The target was an integrase core domain-containing protein from Streptomyces, and the sequence used may represent a single domain of it.

Target sequence: MRERDITGVTRRKRRSLTRPAKKAVPAHDLIGRDFTAADPGLKLVGDITYIPTDKGWLYLATWLDLATREIVGYSMADHHRASLVVDALTMAAGRGRLQTGCIVHSDRGAEYTSDELRREISRLGLRQSMG

The site lay mainly on β-strands, with some residues contributed by loops. The binder was a nanobody (VHH) of 117 residues.

Starting sequence: QVQLQESGGGLVQPGGSLRLSCAASGSISSITGLGWYRQAPGKQRELVAAILPGDIKYYADSVKGRFTISRDNAKNTVYLQMNSLKPEDTAVYYCTAFVSGPIALYWGQGTQVTVSS

Folding the sequences together gives this model.
Amino acid sequence: MRERDITGVTRRKRRSLTRPAKKAVPAHDLIGRDFTAADPGLKLVGDITYIPTDKGWLYLATWLDLATREIVGYSMADHHRASLVVDALTMAAGRGRLQTGCIVHSDRGAEYTSDELRREISRLGLRQSMG
Amino acid sequence: QVQLQESGGGLVQPGGSLRLSCAASGSISSITGLGWYRQAPGKQRELVAAILPGDIKYYADSVKGRFTISRDNAKNTVYLQMNSLKPEDTAVYYCTAFVSGPIALYWGQGTQVTVSS
Repeated sequence: MRERDITGVTRRKRRSLTRPAKKAVPAHDLIGRDFTAADPGLKLVGDITYIPTDKGWLYLATWLDLATREIVGYSMADHHRASLVVDALTMAAGRGRLQTGCIVHSDRGAEYTSDELRREISRLGLRQSMG
Repeated sequence: QVQLQESGGGLVQPGGSLRLSCAASGSISSITGLGWYRQAPGKQRELVAAILPGDIKYYADSVKGRFTISRDNAKNTVYLQMNSLKPEDTAVYYCTAFVSGPIALYWGQGTQVTVSS
């Protein structure tokens, strides 16, 4: 398992019934140290591989299914914006590889703490987890 | 520590083929991918092809459709099948191992490929 423990938590104040600032609270860890799954499409782990080239960095985002140990979605780009990990997740969904309520687990890297990923996870009926 | 040993370079005519091999040994459990870079005289080293987690493959535009990367996991060996070779493919080819984290690369000694009449 190649998960990295990178922490980038932004705390926000909660004071009232009014809406606070839009910065996201990091997702809770829903898997603990249990990196196994009974069936395909129940738990995924995200990872980003960095590849140097003569023109700069190439980035590969992957989502690994913990039951099958297969990469079910990936995206490759010359940037590491949130869309990199979102496109990889959308691929997995488009291939029918996800059950409703699937846990998608990652470190707390900036790509994974983005609003863009959180919205796609919600749209797909999935559950975000962070370690 | 990862050791990489290339073989299969040589002299070939334009339009010919070569197959490069690279055997990985040592601390190979840390390897997340294997690849080939090349360096022509007076030029920077460039990424040619890589085989990444999930058997995901990358090819430089200049070699796409002509080169094929593959691996034999039992032998911890990566191959580069080079077809339709051109004089501009002449270079020293280096096997490279990618390891976990912000890129740490291990390099082989290099093998010369010369495409010439």

All structures and binding outcomes described here were computed, and none was measured. Residues are numbered sequentially along each chain, not by an antibody scheme, and belong to the binder unless labelled as the target's.

In the starting model, CDR2 placed Leu52 against target Ile51 and Leu60, Ile56 against target Leu60 and Tyr74, and Tyr58 against target Leu58. In CDR3, Phe98 met target Ile51 and Leu105 met target Pro52. The framework also took part: Tyr37 hydrogen-bonded to the backbone of target Pro52, Leu47 rested on target Thr53, and Glu46 lay against target Asp54 despite their like charges.

## Round 1: positions 32, 98 and 102

The swaps p.Thr32Ser in CDR1 and p.Phe98Tyr and p.Pro102Glu in CDR3 gave a design that ranked higher than the start and became the current lead. Tyr98 kept the contact with target Ile51 and added target Thr49, which Ser32 now grazed, whereas Thr32 had lacked a stable partner. Neither residue at position 102 engaged the target steadily. The pose shifted, bringing Ile103 against target Arg11. Better coverage of target Thr49 may have helped, but no single swap could be credited.

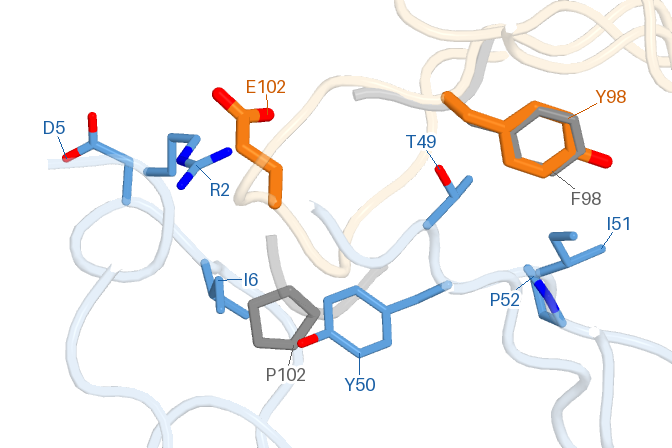
The swaps p.Phe98Tyr and p.Pro102Glu with target residues including Thr49 and Ile51, the old binder superposed on the new pose (old side chains gray, new ones orange, target residues blue). Here and below, any dashes link polar atoms that lie close in one sampled model; some don't hold up in repeat predictions, and the text doesn't count them.

## Round 2: position 98

With p.Tyr98Trp, predicted affinity decreased, and tyrosine was retained. Tryptophan still touched target Ile51 and donated a hydrogen bond to the backbone of target Tyr50, but it lost target Thr49. The binder moved, and Arg45 formed a salt bridge with target Glu3. The new polar contacts apparently did not compensate for the altered fit of the larger ring.

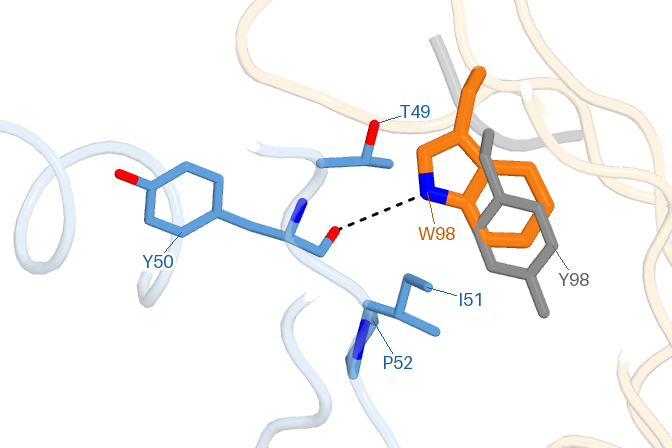
The swap p.Tyr98Trp beside target Thr49, Tyr50, Ile51 and Pro52.

## Round 3: positions 101, 103 and 104

Combining p.Gly101Arg, p.Ile103Leu and p.Ala104Arg in CDR3 produced a far poorer predicted binder, which was discarded. In the current lead, Ile103 lay against target Arg11 and Trp57, while Gly101 and Ala104 had no consistent partners. The variant could not be placed reliably. Two added arginines may have crowded the loop or been repelled by the basic stretch around target Arg11, although the three effects could not be separated.

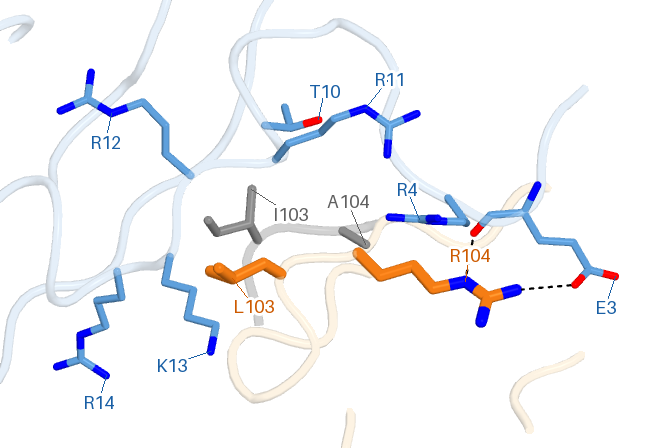
The swaps p.Ile103Leu and p.Ala104Arg with target residues including Arg11, Arg12, Lys13 and Arg14.

## Round 4: position 52

The CDR2 swap p.Leu52Ala ranked far lower than the current lead. Leucine had bridged target Ile51 and Leu60, and with alanine no dependable pose emerged. A methyl group was probably too short to cover this hydrophobic pair.

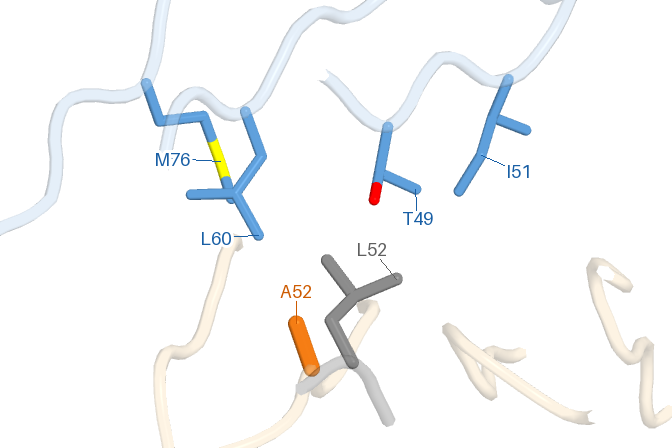
The swap p.Leu52Ala with target Thr49, Ile51, Leu60 and Met76.

## Round 5: position 98

The p.Tyr98Ser variant was far inferior by the score and was set aside. Its binding mode was uncertain. Serine preserved a hydroxyl but removed the ring that had covered target Thr49 and Ile51, suggesting that a hydroxyl was of little use without the reach and surface of tyrosine.

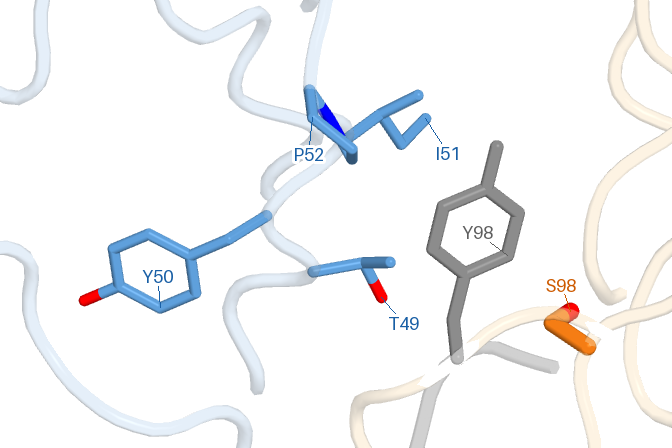
The swap p.Tyr98Ser alongside target residues Thr49 to Pro52.

## Round 6: position 52

Predicted affinity decreased sharply with p.Leu52Tyr, so leucine stayed. No trustworthy arrangement replaced its contacts with target Ile51 and Leu60. Tyrosine may have been too long for this patch, or may have brought a hydroxyl into nonpolar surroundings, where shedding water is costly without a hydrogen-bond partner.

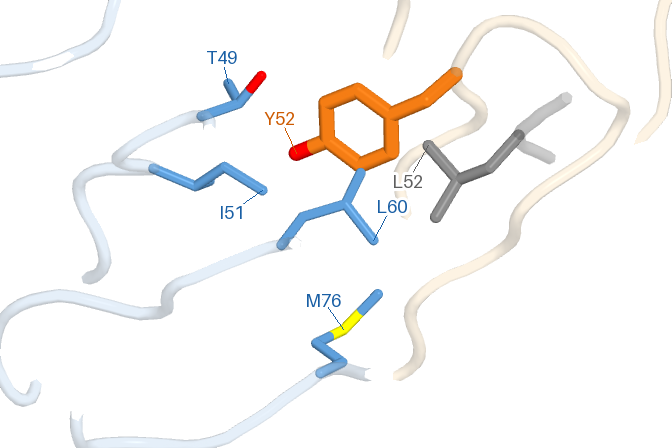
The swap p.Leu52Tyr near target Thr49, Ile51, Leu60 and Met76.

## Round 7: position 53

The CDR2 swap p.Pro53Val yielded a better predicted binder and was carried forward. Proline had only brushed target Thr49, Leu60 and Ile71, whereas valine settled against target Thr62 and Ile71. Ser32 also came to pack against target Thr49 and hydrogen-bond to it. The branched side chain plausibly filled the space better, and release from proline's backbone constraint may have contributed.

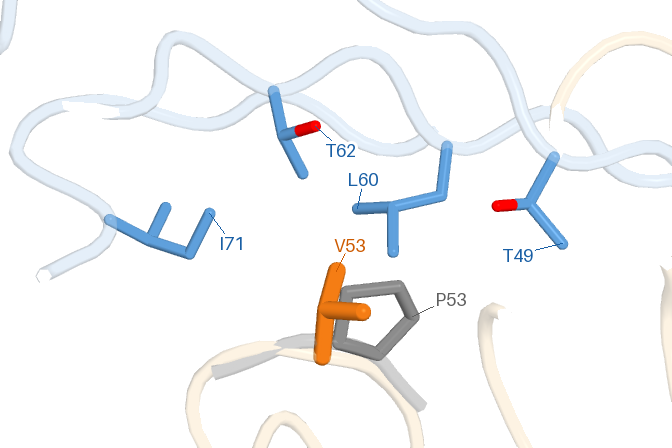
The swap p.Pro53Val with target Thr49, Leu60, Thr62 and Ile71.

## Round 8: position 32

Introducing p.Ser32Tyr made the design far inferior by the score, and serine was kept. Ser32 had sat against target Thr49 and hydrogen-bonded to it, but the variant had no convincing pose. A space suited to serine probably could not hold a phenolic ring.

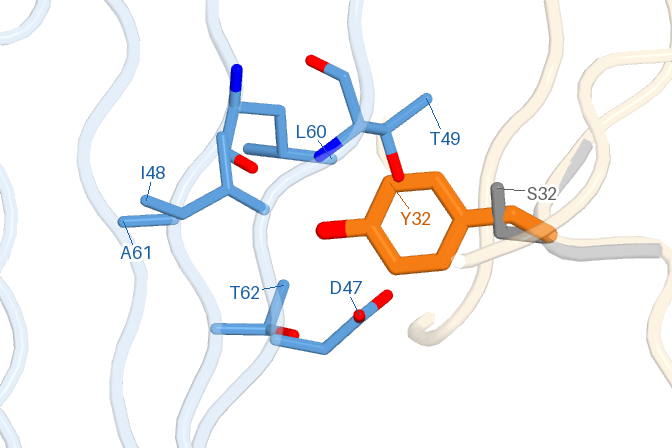
The p.Ser32Tyr variant superposed on the earlier pose, with target residues including Asp47, Ile48 and Thr49.

## Round 9: position 98

The p.Tyr98Lys design ranked lower and was not adopted. Lysine retained target Thr49 and hydrogen-bonded to the backbone of target Tyr50, but gave up target Ile51. As the pose shifted, Ile56 reached target Met76, while Ser32 lost its contacts with target Thr49 and Tyr37 its packing on target Pro52. The methylene chain of lysine seemed only a partial substitute for the ring.

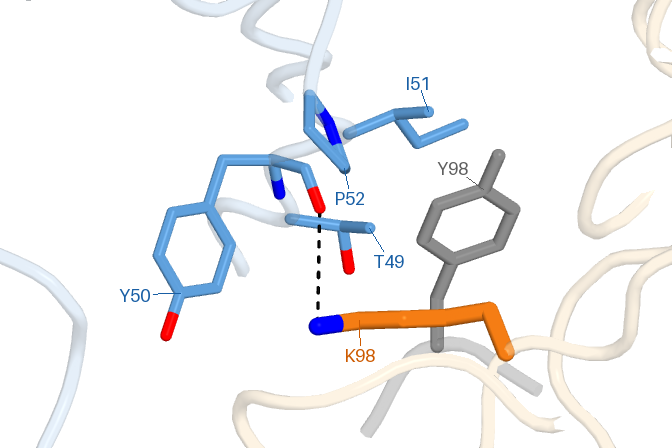
The swap p.Tyr98Lys beside target residues Thr49 to Pro52.

## Round 10: positions 52, 56 and 98

Together, p.Leu52Ile, p.Ile56Tyr and p.Tyr98Phe greatly decreased predicted affinity, and none was kept. The binder adopted a different pose. Position 52 retained target Leu60 but exchanged target Ile51 for Met76, and position 56 moved from target Leu60 and Tyr74 to target Leu58 and Met76. Phe98 had the same partners as tyrosine. The rearrangement pointed toward CDR2 as the cause, but no swap was isolated.

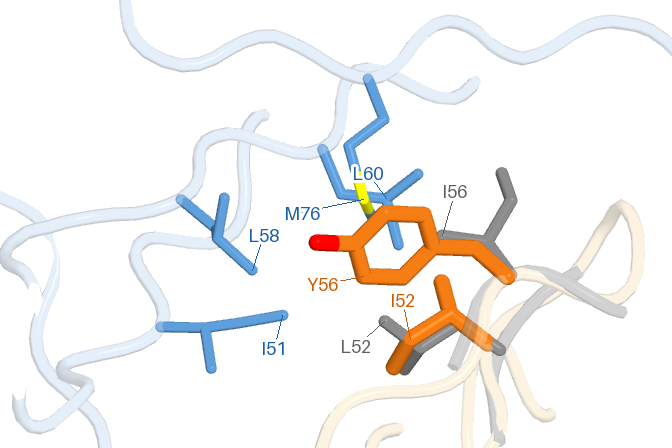
The swaps p.Leu52Ile and p.Ile56Tyr with target Ile51, Leu58, Leu60 and Met76, the old binder superposed on the new pose.

## Round 11: position 100

A poorer predicted binder resulted from p.Ser100Tyr in CDR3, leaving the current lead in place. Serine had hydrogen-bonded to target Asp47, whereas tyrosine merely leaned against it. The binder also shifted, separating Ser32 from target Thr49. A short hydroxyl side chain appeared better placed to satisfy the carboxylate.

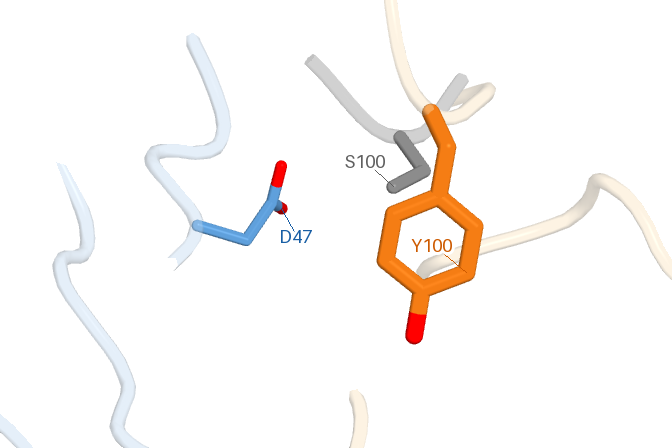
The swap p.Ser100Tyr with target Asp47, the old binder superposed on the new pose.

## Round 12: positions 56, 98 and 100

The set p.Ile56Val, p.Tyr98Glu and p.Ser100Gly ranked far lower and was dropped. No reliable complex was obtained. The swaps shortened the side chain lying on target Leu60 and Tyr74, replaced the ring over target Thr49 and Ile51 with an acid, and removed the hydroxyl bonded to target Asp47. Any of these could have contributed.

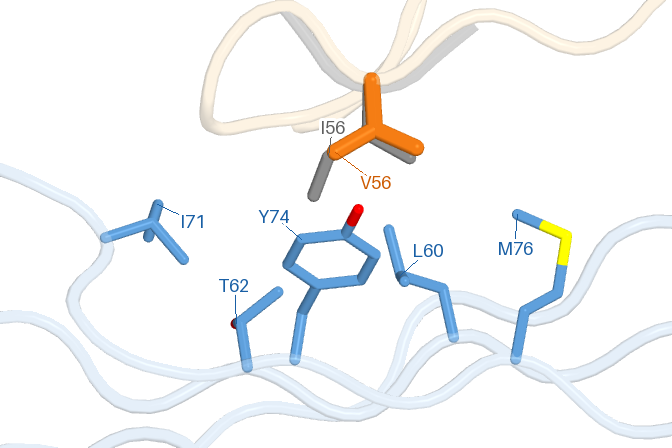
The swap p.Ile56Val with target residues including Leu60, Tyr74 and Met76, the variant superposed on the earlier pose.

## Round 13: position 52

Predicted affinity increased with p.Leu52Phe, which entered the current lead. Phenylalanine kept target Ile51 and Leu60 and extended to target Thr49 and Met76, although Ser32 lost its packing against target Thr49. The patch thus seemed to accept an aromatic ring, which implicated the hydroxyl in round 6. That comparison was imperfect, because tyrosine had been tried beside Pro53 and phenylalanine beside Val53.

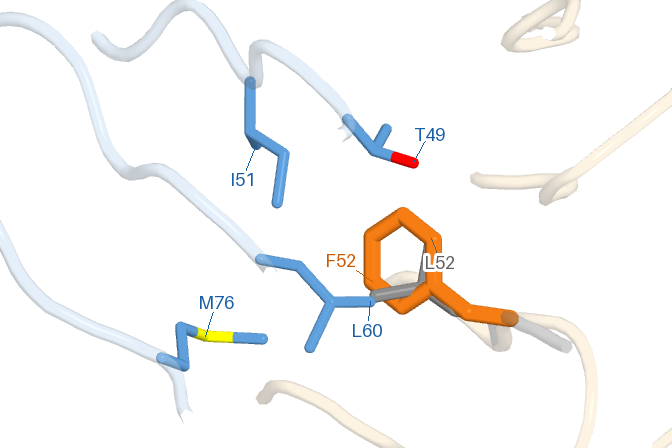
The swap p.Leu52Phe with target Thr49, Ile51, Leu60 and Met76, the old binder superposed on the new pose.

## Round 14: position 103

The CDR3 swap p.Ile103Pro was superior by the score and was retained. Proline lay against target Tyr50 and Trp57, as isoleucine had by this stage. The difference appeared at Gly101, whose backbone gained hydrogen bonds to target Asp47 and to the backbone of target Ile48. By restricting the loop, proline may have held it in a shape suited to pairing with the target strand.

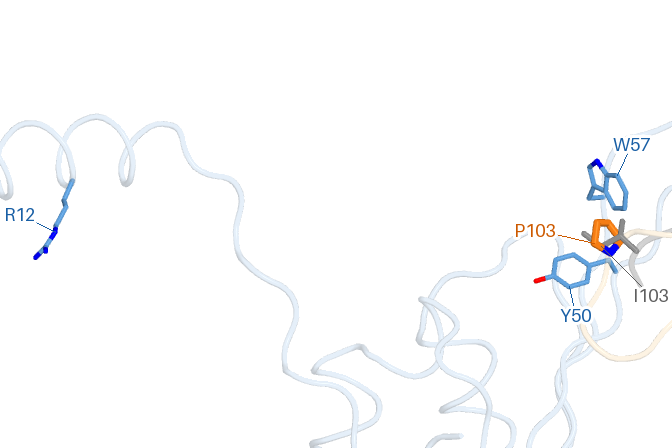
The swap p.Ile103Pro with target Arg12, Tyr50 and Trp57.

## Round 15: position 98

With p.Tyr98Asp, the design became a much poorer predicted binder, and tyrosine remained. Aspartate made only glancing contact with target Thr49 and Ile51. In the shifted pose, Leu47 gained target Ile51 and Tyr58 gained target Met76, but Ser32 lost its hydrogen bond and Phe52 lost target Thr49 and Met76. A short, charged side chain probably suited this surface badly, with effects that spread to the other loops.

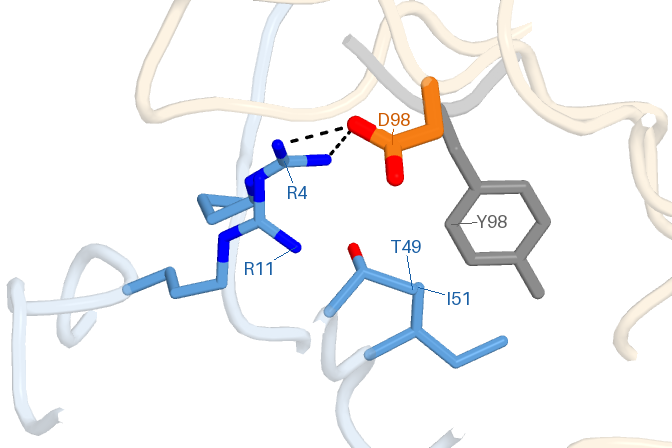
The swap p.Tyr98Asp with target Arg4, Arg11, Thr49 and Ile51, the old binder superposed on the new pose.

## Round 16: position 105

The CDR3 swap p.Leu105Gln left predicted affinity essentially unchanged, and the current lead stood. Glutamine rested on target Pro52 as leucine had, although the pose shifted and Tyr37 no longer packed against that proline. This contact did not appear to require a strictly nonpolar side chain.

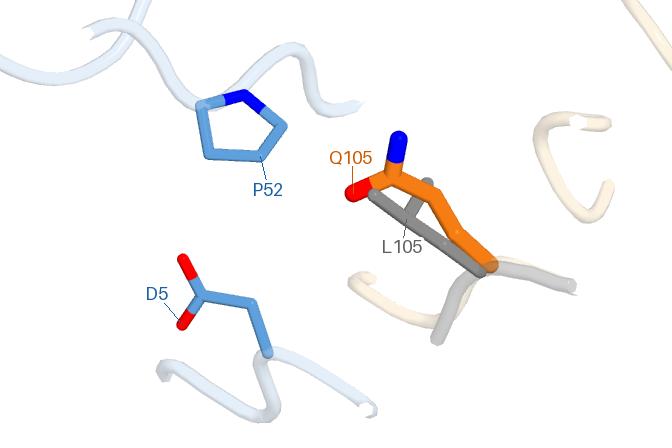
The swap p.Leu105Gln with target Asp5 and Pro52, the old binder superposed on the new pose.

## Round 17: positions 52, 101 and 103

The combination of p.Phe52His, p.Gly101Trp and p.Pro103Ile ranked far lower and was rejected. Its placement on the target was unresolved. Histidine offered a more polar ring to target Ile51, Leu60 and Met76, tryptophan added bulk where glycine had bonded to target Asp47 and Ile48, and isoleucine reversed round 14. Each was a plausible liability, but their shares were unknown.

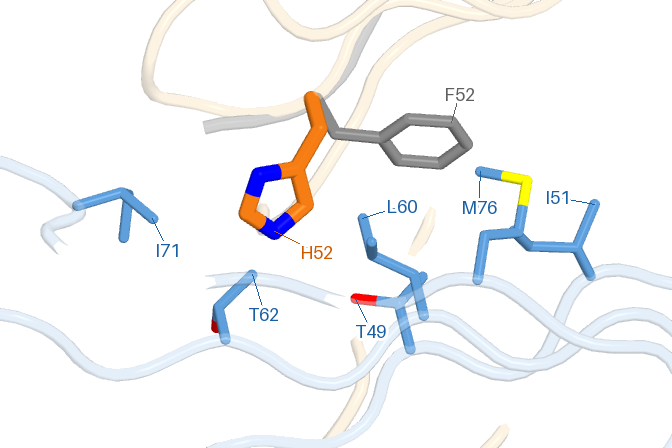
The swap p.Phe52His with target residues including Ile51, Leu60 and Met76, the variant superposed on the earlier pose.

## The final design and the preferences of the site

The best design was that of round 14, carrying p.Thr32Ser, p.Leu52Phe, p.Pro53Val, p.Phe98Tyr, p.Pro102Glu and p.Ile103Pro. It ranked far higher than the start, and its interface was predicted with confidence.

Final sequence: QVQLQESGGGLVQPGGSLRLSCAASGSISSISGLGWYRQAPGKQRELVAAIFVGDIKYYADSVKGRFTISRDNAKNTVYLQMNSLKPEDTAVYYCTAYVSGEPALYWGQGTQVTVSS

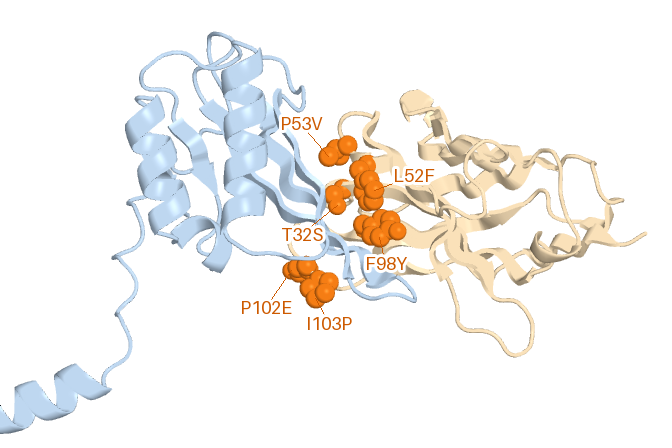
The final complex, with the target pale blue, the binder pale orange and the side chains that differ from the start as orange spheres.

The predictions favored an interface centred on two rings, Phe52 and Tyr98, covering target Thr49 and Ile51. Position 52 did best with a large nonpolar side chain that also reached target Leu60 and Met76, supported by Val53 on target Ile71 and Ile56 on target Leu60 and Tyr74. At position 98, tyrosine outranked every single replacement tried, although its advantage over phenylalanine was never isolated. Tyr37, Glu46, Leu47 and Tyr58 made contacts but were not varied, and position 105 tolerated glutamine.

Around this core, the predictions favored small hydrogen-bonding residues, namely Ser32 for target Thr49 and Ser100 for target Asp47, together with Pro103 on target Tyr50 and Trp57 and the Gly101 backbone against the strand. They argued against alanine or tyrosine at position 52, tyrosine in place of either serine, and short polar or acidic residues at position 98, where tryptophan and lysine carried smaller penalties. Bulky residues at position 101 also appeared best avoided, though these were tried only alongside other swaps.